Scientist: The target is a SUF system Fe-S cluster assembly regulator from Planctomycetota: MFKITRQTDYGVFILTSMAKRLESGEGYKLVYSAPEISTLTGLALPNVSKILKALVRGNLLESRRGARGGYRLARDPHLITVQQMIEALNGPISLTECVDTGPGECGIGSLCPLSSNWKFINDRIRVALECITLDQMAVPGGVQLAAVSAQSKDFQEETDD

The starting design is a 63-residue minibinder: HDDDDLDEAALRAAFRAFLRAFDRLQPYDDEEFRNNPAYRAFYGPDRFGLRGLIRRVIESLLN

Computed backbone of the complex, before any changes:
Amino acid sequence: MFKITRQTDYGVFILTSMAKRLESGEGYKLVYSAPEISTLTGLALPNVSKILKALVRGNLLESRRGARGGYRLARDPHLITVQQMIEALNGPISLTECVDTGPGECGIGSLCPLSSNWKFINDRIRVALECITLDQMAVPGGVQLAAVSAQSKDFQEETDD
Amino acid sequence: HDDDDLDEAALRAAFRAFLRAFDRLQPYDDEEFRNNPAYRAFYGPDRFGLRGLIRRVIESLLN
Repeated sequence: MFKITRQTDYGVFILTSMAKRLESGEGYKLVYSAPEISTLTGLALPNVSKILKALVRGNLLESRRGARGGYRLARDPHLITVQQMIEALNGPISLTECVDTGPGECGIGSLCPLSSNWKFINDRIRVALECITLDQMAVPGGVQLAAVSAQSKDFQEETDD
Repeated sequence: HDDDDLDEAALRAAFRAFLRAFDRLQPYDDEEFRNNPAYRAFYGPDRFGLRGLIRRVIESLLN
């Protein structure tokens, strides 16, 4: 399915919100309860709880038991990519299974060049999403900058000479 | 030598077709954008959330 689910969107929002609280050193090891994440994101607790379980199954979070129980990032945000977040939440790549109009071509049947192009395009998008990491998104304005950095040329050049 | 201009023009057309299909298949859902200031601040002016980020990534591959 070529559709980004609400769960996927909220999961990325949750992960990035947790990563923003990690500005100091080993902060990615901080444990948050589901209610704390709900407060941090403004998302309803039932949705948060469901998504957190999905993130644990996807190996992006670890759950902890006990009085200090809750959830923490499974690894450094530098090692978590947007592609990994989408696959954990959305399931196997659904970005490319858009149309099943007969043999998967877009009109002129077997002569349509787009059928093989869809796989190629999907792979290029996947690679590009692998280049965007959670820590890049977690800085102020990082979501907007991550999109620009996908076509970055000299964006980090900002000296005021 | 058969991967010159044809490959580039065909690639751009394919990315544009993909982008149009992507936009048509994503339901407009701005409920969280309207009702959650933290969500809105996080994704910025692009009210499509993660879909907006992905759209911009696709657009960057056109260039």

How does it sit?

Colleague: Every structure and outcome here is computed, and nothing is measured. Binder helix 1 lays Phe18 against target Trp118, Ile121 and Ile125. Helix 3 brings Tyr39 and Phe42 to target Phe13, while helix 4 sets Leu50 and Ile54 against target Ile4. This is our initial baseline.

Scientist: What does Leu50Phe/Arg56Lys/Ser60His do?

Colleague: It scores level with the baseline. Phe50 keeps leucine's contacts and also reaches target Val82 and Ile86, suggesting room for a larger hydrophobic side chain, without evident benefit.

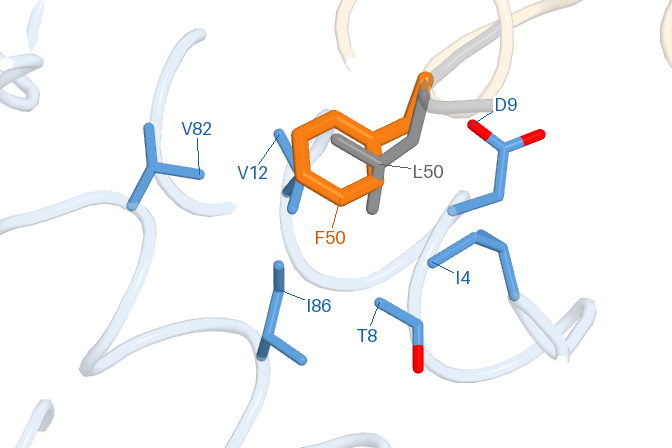
Leu50Phe near target Ile4, Val82 and Ile86, with the old side chain gray, the new one orange and target residues blue. Throughout, dashed lines are the polar contacts of just the one model drawn; a bond that most other predictions lack is treated as absent in the text.

Scientist: And Phe15Leu/Glu31Met/Tyr39Glu/Ser60Val?

Colleague: The modelled interface deteriorates. Glu39 hydrogen-bonds to target Tyr10 but loses target Asp9 and Phe13, and Leu15 no longer reaches target Arg124. Repulsion between Glu39 and the target's aspartate may contribute.

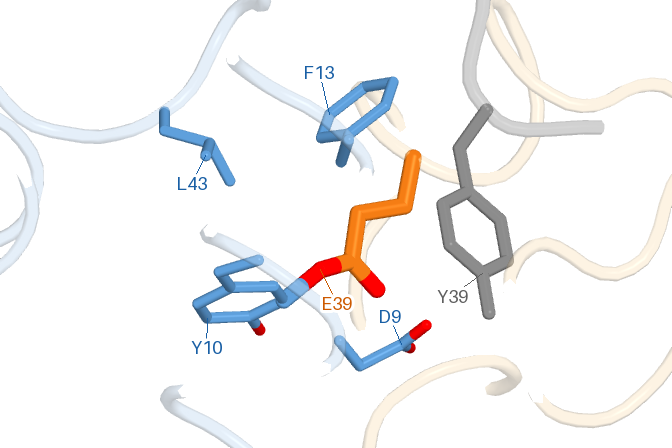
Tyr39Glu beside target Asp9, Tyr10 and Phe13.

Scientist: What about Ala21Gly/Tyr39Ser/Leu53Glu?

Colleague: Predicted binding is about the same. Ser39 still touches target Phe13 but gives up the hydrogen bond to target Asp9. Binder Phe33 now meets both residues, perhaps compensating.

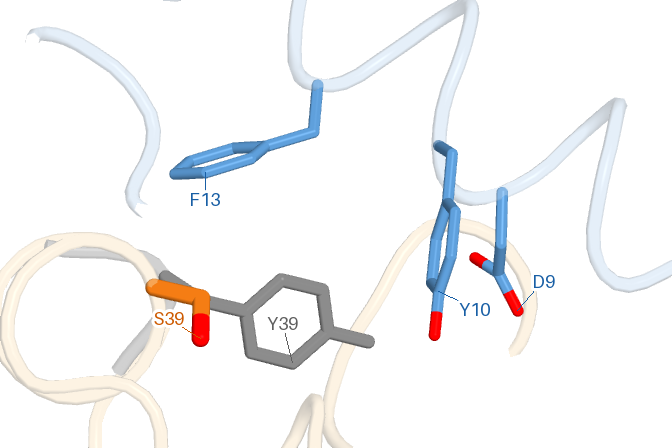
Tyr39Ser with target Asp9, Tyr10 and Phe13.

Scientist: How does Phe18Arg/Phe22Trp/Gln26Leu/Asn63Phe fare?

Colleague: It is predicted to impair binding. Of phenylalanine's partners, Arg18 retains only target Trp118, and Leu26 cannot make glutamine's hydrogen bonds to the target backbone. A charge probably suits the hydrophobic patch poorly, though this trial doesn't isolate it.

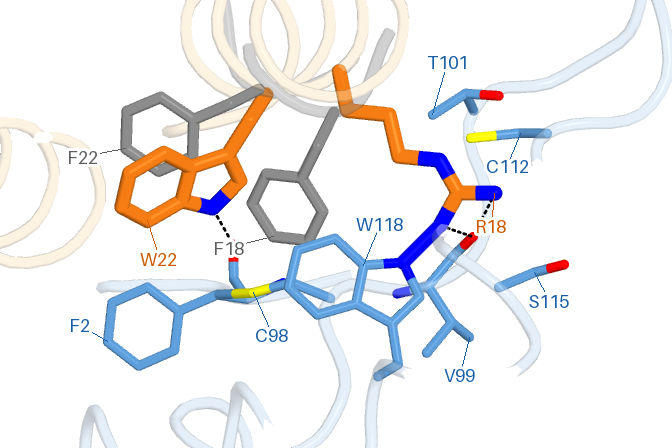
Phe18Arg/Phe22Trp near target Phe2 and Trp118, with the old binder overlaid on the new pose.

Scientist: And Gln26Glu/Tyr39Ile/Leu50Arg?

Colleague: That scores far below the baseline, with no reliable placement to interpret. Leu50 normally nestles against target Ile4 and Val12, so burying arginine there is one plausible cause.

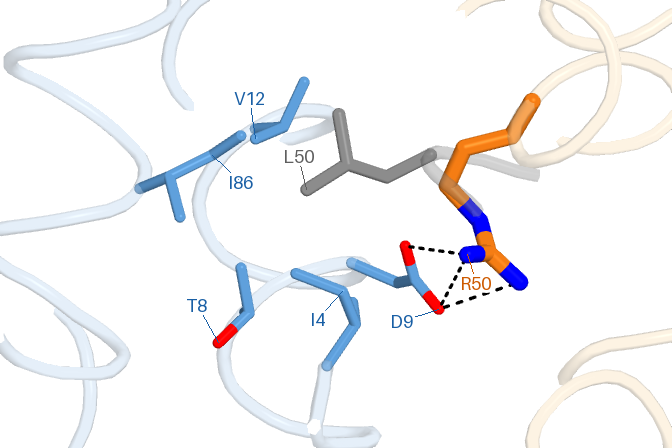
Leu50Arg with target Ile4, Asp9 and Val12.

Scientist: What happens with Phe18Met/Asp29Gln/Glu31Trp?

Colleague: The result is essentially a tie. Met18 keeps only target Trp118 from the hydrophobic patch, while Gln29, in a loop, gains a hydrogen bond to target Asp9. These effects may offset each other.

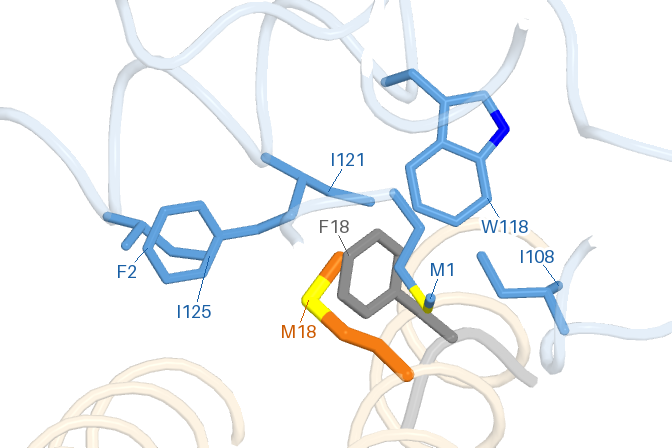
Phe18Met near target Trp118 and Ile121, with the old binder overlaid on the new pose.

Scientist: And Phe18Tyr/Gln26Ala/Tyr39Phe?

Colleague: It is computed to be neutral. Tyr18 adds hydrogen bonds to the backbone of target Met1 and Phe2. Meanwhile, Ala26 forfeits those to target Phe2 and Ile4, and Phe39 the one to target Asp9.

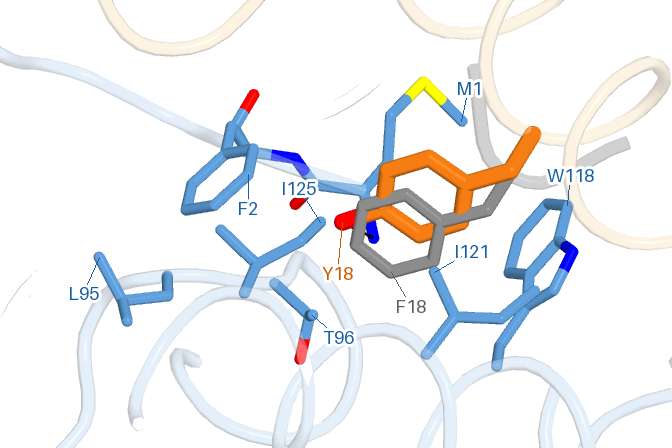
Phe18Tyr among target Met1, Phe2 and Trp118.

Scientist: What comes of Phe15Ala/Tyr39Phe/Phe42Val/Ser60Arg?

Colleague: It scores alongside the baseline. Val42 stays against target Phe13 and Thr16, exchanging target Val143 for Lys20. Ala15 loses most of its contact, so the ring at that position seems dispensable here.

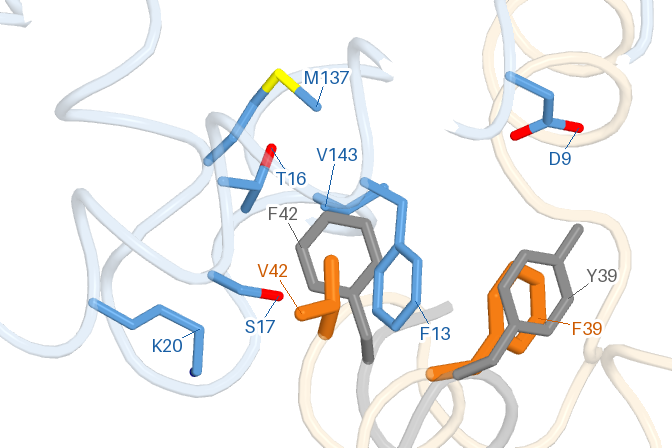
Phe42Val/Tyr39Phe near target Phe13, Thr16 and Lys20.

Scientist: And Phe18Gln/Glu31Leu/Ile54Val?

Colleague: Predicted binding holds steady. Gln18 loses target Ile121 and Ile125 but hydrogen-bonds to the backbone of target Leu95, which may help accommodate a polar group. The shorter Val54 keeps target Ile4 and drops target Ile86.

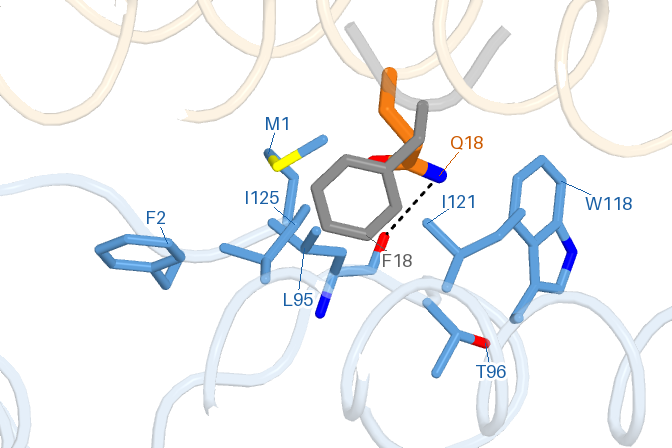
Phe18Gln beside target Met1, Leu95 and Trp118.

Scientist: How about Phe22Lys/Gly49Ile/Ser60Leu?

Colleague: This trial is computed to be unfavorable. The binder's position is too uncertain for contacts to explain why, although lysine replaces a ring that rests on the hydrophobic target residues Phe2 and Ile4.

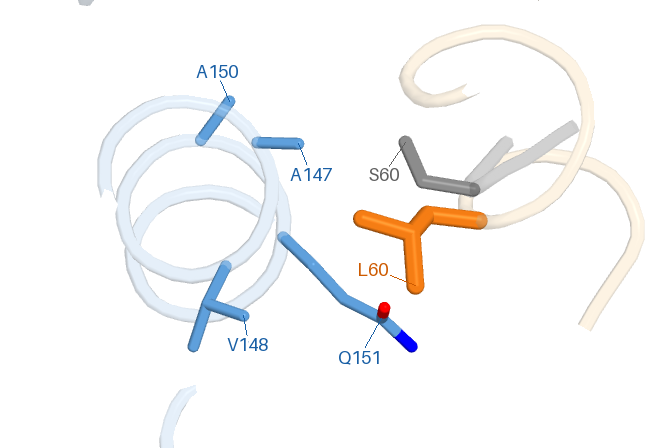
Ser60Leu with target Ala147, Val148 and Gln151.

Scientist: And Phe22Met/Tyr39Val/Leu50Tyr?

Colleague: It scores about even. Met22 lets go of the target, while Tyr50 keeps target Ile4, reaches target Ile86 and hydrogen-bonds to the backbone of target Lys3. Position 50 again seems to accept a ring.

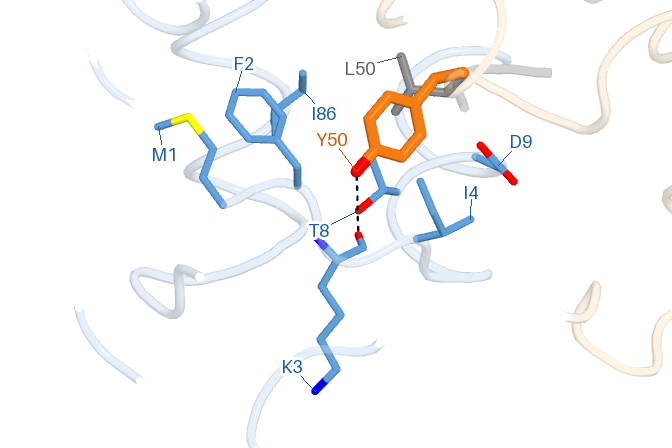
Leu50Tyr among target Lys3, Ile4 and Ile86.

Scientist: What does Ala14Ile/Pro27Trp/Tyr43Asn/Leu61Asp do?

Colleague: It is predicted to diminish binding. Ile14 keeps alanine's partners, but Trp27 and Asn43 disengage, removing Tyr43's hydrogen bonds to target Asp9. Asp61 forms a salt bridge with target Arg124 yet loses target Ile125. The losses apparently outweigh the new charge pair.

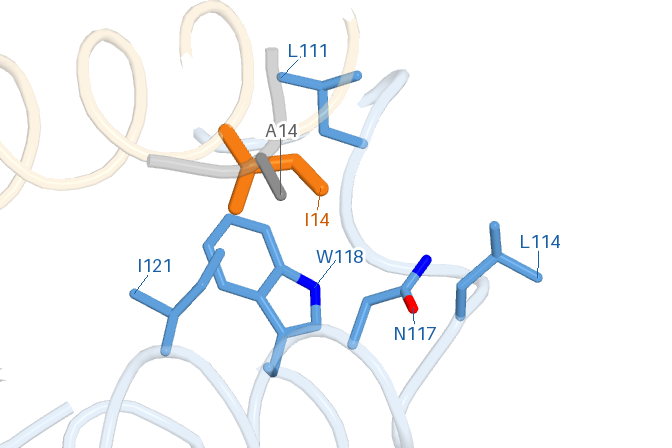
Ala14Ile beside target Asn117 and Ile121.

Scientist: And Tyr39Glu/Phe42Leu/Gly44Ala/Leu61Gln?

Colleague: The modelled interface deteriorates, and the binder shifts. Glu39 again loses target Asp9 and Phe13, Leu42 leaves target Thr16, and Gln61 trades hydrophobic packing for a hydrogen bond to target Arg124. Glu39 is suspect again, but never appears alone.

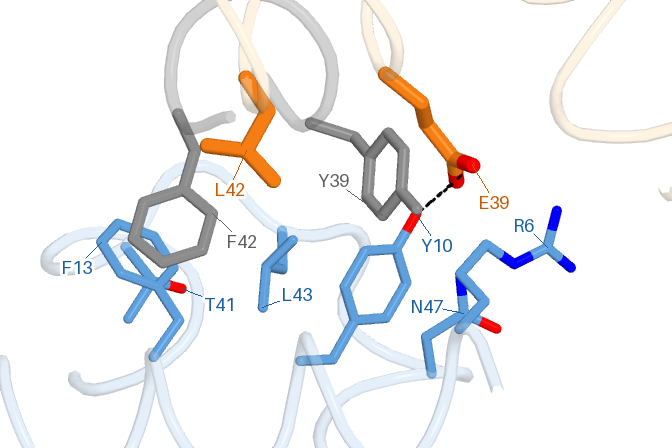
Phe42Leu/Tyr39Glu near target Tyr10, Phe13 and Leu43, with the old binder overlaid on the new pose.

Scientist: What about Asp2Leu/Phe18Tyr/Asn63Gln?

Colleague: It is predicted to boost binding and becomes the baseline. Tyr18 retains most of phenylalanine's packing and adds a hydrogen bond to target Asn122, while Leu2 and Gln63 make no lasting contact. That bond is a plausible reason, but the earlier Phe18Tyr combination only ties, so the accompanying changes may matter.

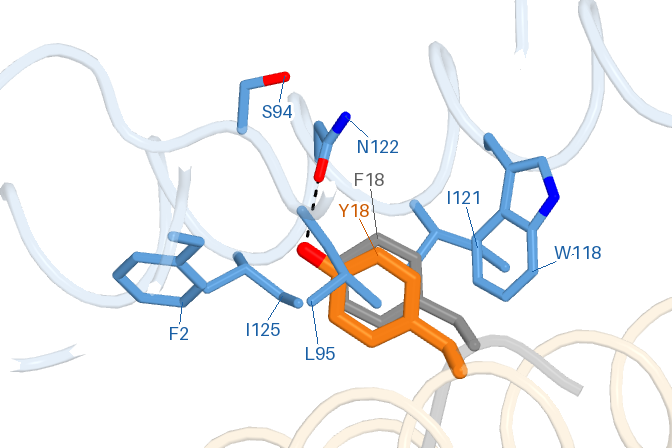
Phe18Tyr among target Trp118, Ile121, Asn122 and Ile125.

Scientist: From there, how does Tyr39Met/Asp46Trp/Leu50Lys fare?

Colleague: It scores below the baseline. Met39 keeps its neighbors but loses the hydrogen bond to target Asp9. The binder moves, Lys50 disengages, and Trp46 takes over target Val12 and Ile86. As with arginine, this site may reject a charge.

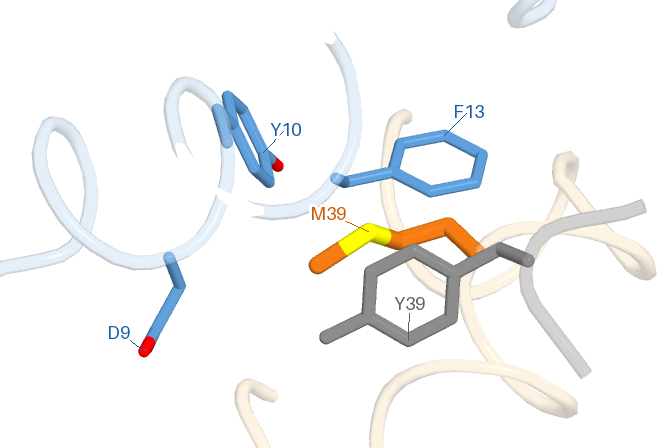
Tyr39Met beside target Asp9, Tyr10 and Phe13.

Scientist: And Tyr18Phe/Leu25Asp/Glu32Asp/Arg56Ser?

Colleague: That is computed to be unfavorable. In a shifted pose, Phe18 lacks the hydrogen bond to target Asn122, Asp25 loses target Leu95, and the shorter Asp32 no longer bonds to target Tyr10. Any of these could contribute.

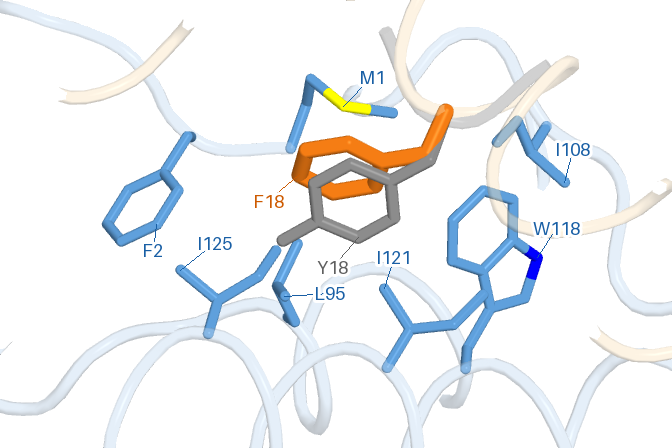
Tyr18Phe among target Phe2, Leu95 and Trp118.

Scientist: What happens with His1Pro/Asp5Gly/Phe42Val?

Colleague: The modelled interface improves, and all three changes carry forward. Val42 keeps target Phe13 and Thr16 and adds target Lys20, while binder Ala38 and Ala41 gain contacts. A smaller side chain may let helix 3 settle closer. However, Phe42Val also appears in a neutral trial, and Pro1 and Gly5 could matter without steadily touching the target.

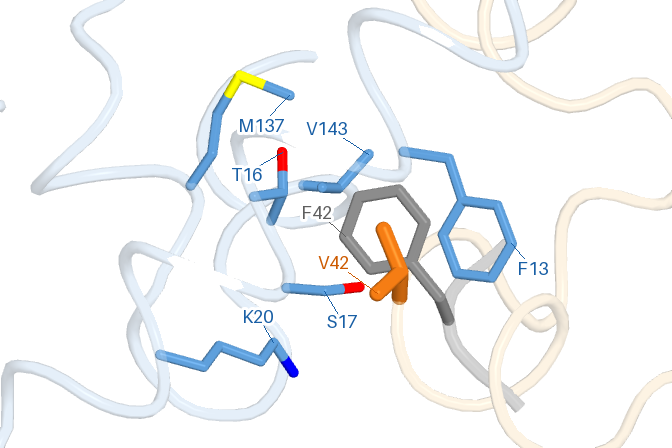
Phe42Val near target Phe13, Thr16 and Lys20.

Scientist: And Asp3Pro/Asn36Leu/Val57Ile/Ser60Ala?

Colleague: It scores above the baseline and replaces it. On helix 4, Ile57 keeps target Leu129 and adds target Ile125, Ala128 and Ile132, plausibly filling that hydrophobic surface better. Ala60 only grazes the target, and Leu36 loses a hydrogen bond to the backbone of target Thr41. The binder also shifts, bringing Leu2 onto target Phe120, so no single change earns the credit.

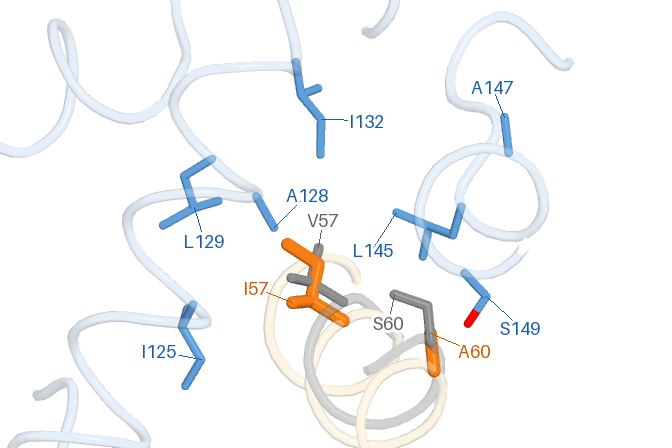
Val57Ile/Ser60Ala near target Ile125, Leu129, Ile132 and Ser149.

Scientist: Which design is best overall?

Colleague: The one combining His1Pro/Asp2Leu/Asp3Pro/Asp5Gly/Phe18Tyr/Asn36Leu/Phe42Val/Val57Ile/Ser60Ala/Asn63Gln. It scores far above the start, with a confidently predicted interface: PLPDGLDEAALRAAFRAYLRAFDRLQPYDDEEFRNLPAYRAVYGPDRFGLRGLIRRIIEALLQ

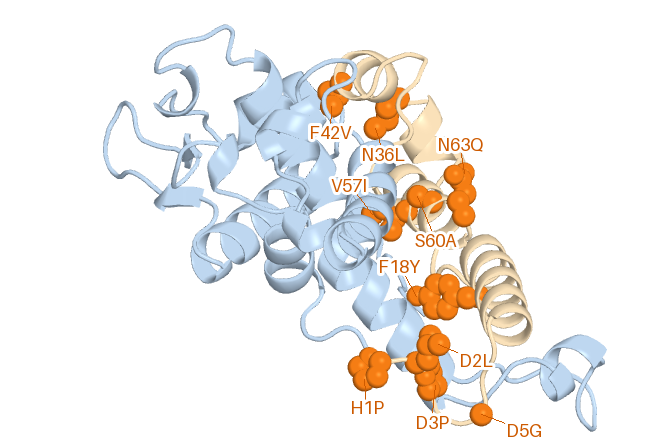
The final complex, with the target pale blue, the binder pale orange and changed side chains as orange spheres.

Scientist: So what does this target want from a binder?

Colleague: The predictions favor broad hydrophobic packing with a few hydrogen bonds. On helix 1, they favor tyrosine at 18, its ring against target Trp118 and Ile121 and its hydroxyl bonding to target Asn122. Helix 4 wants hydrophobic side chains at 50, 54, 57 and 61, covering target Ile4, Ile86, Ile125 and Leu129. On helix 3, compact valine suits 42, Tyr43 joins it against target Phe13, and 39 tolerates several uncharged residues.

The predictions argue against positive charge at 18, 22 or 50, glutamate at 39, and polar replacements for Leu61. Each of those warnings comes from combined changes, so each remains an inference.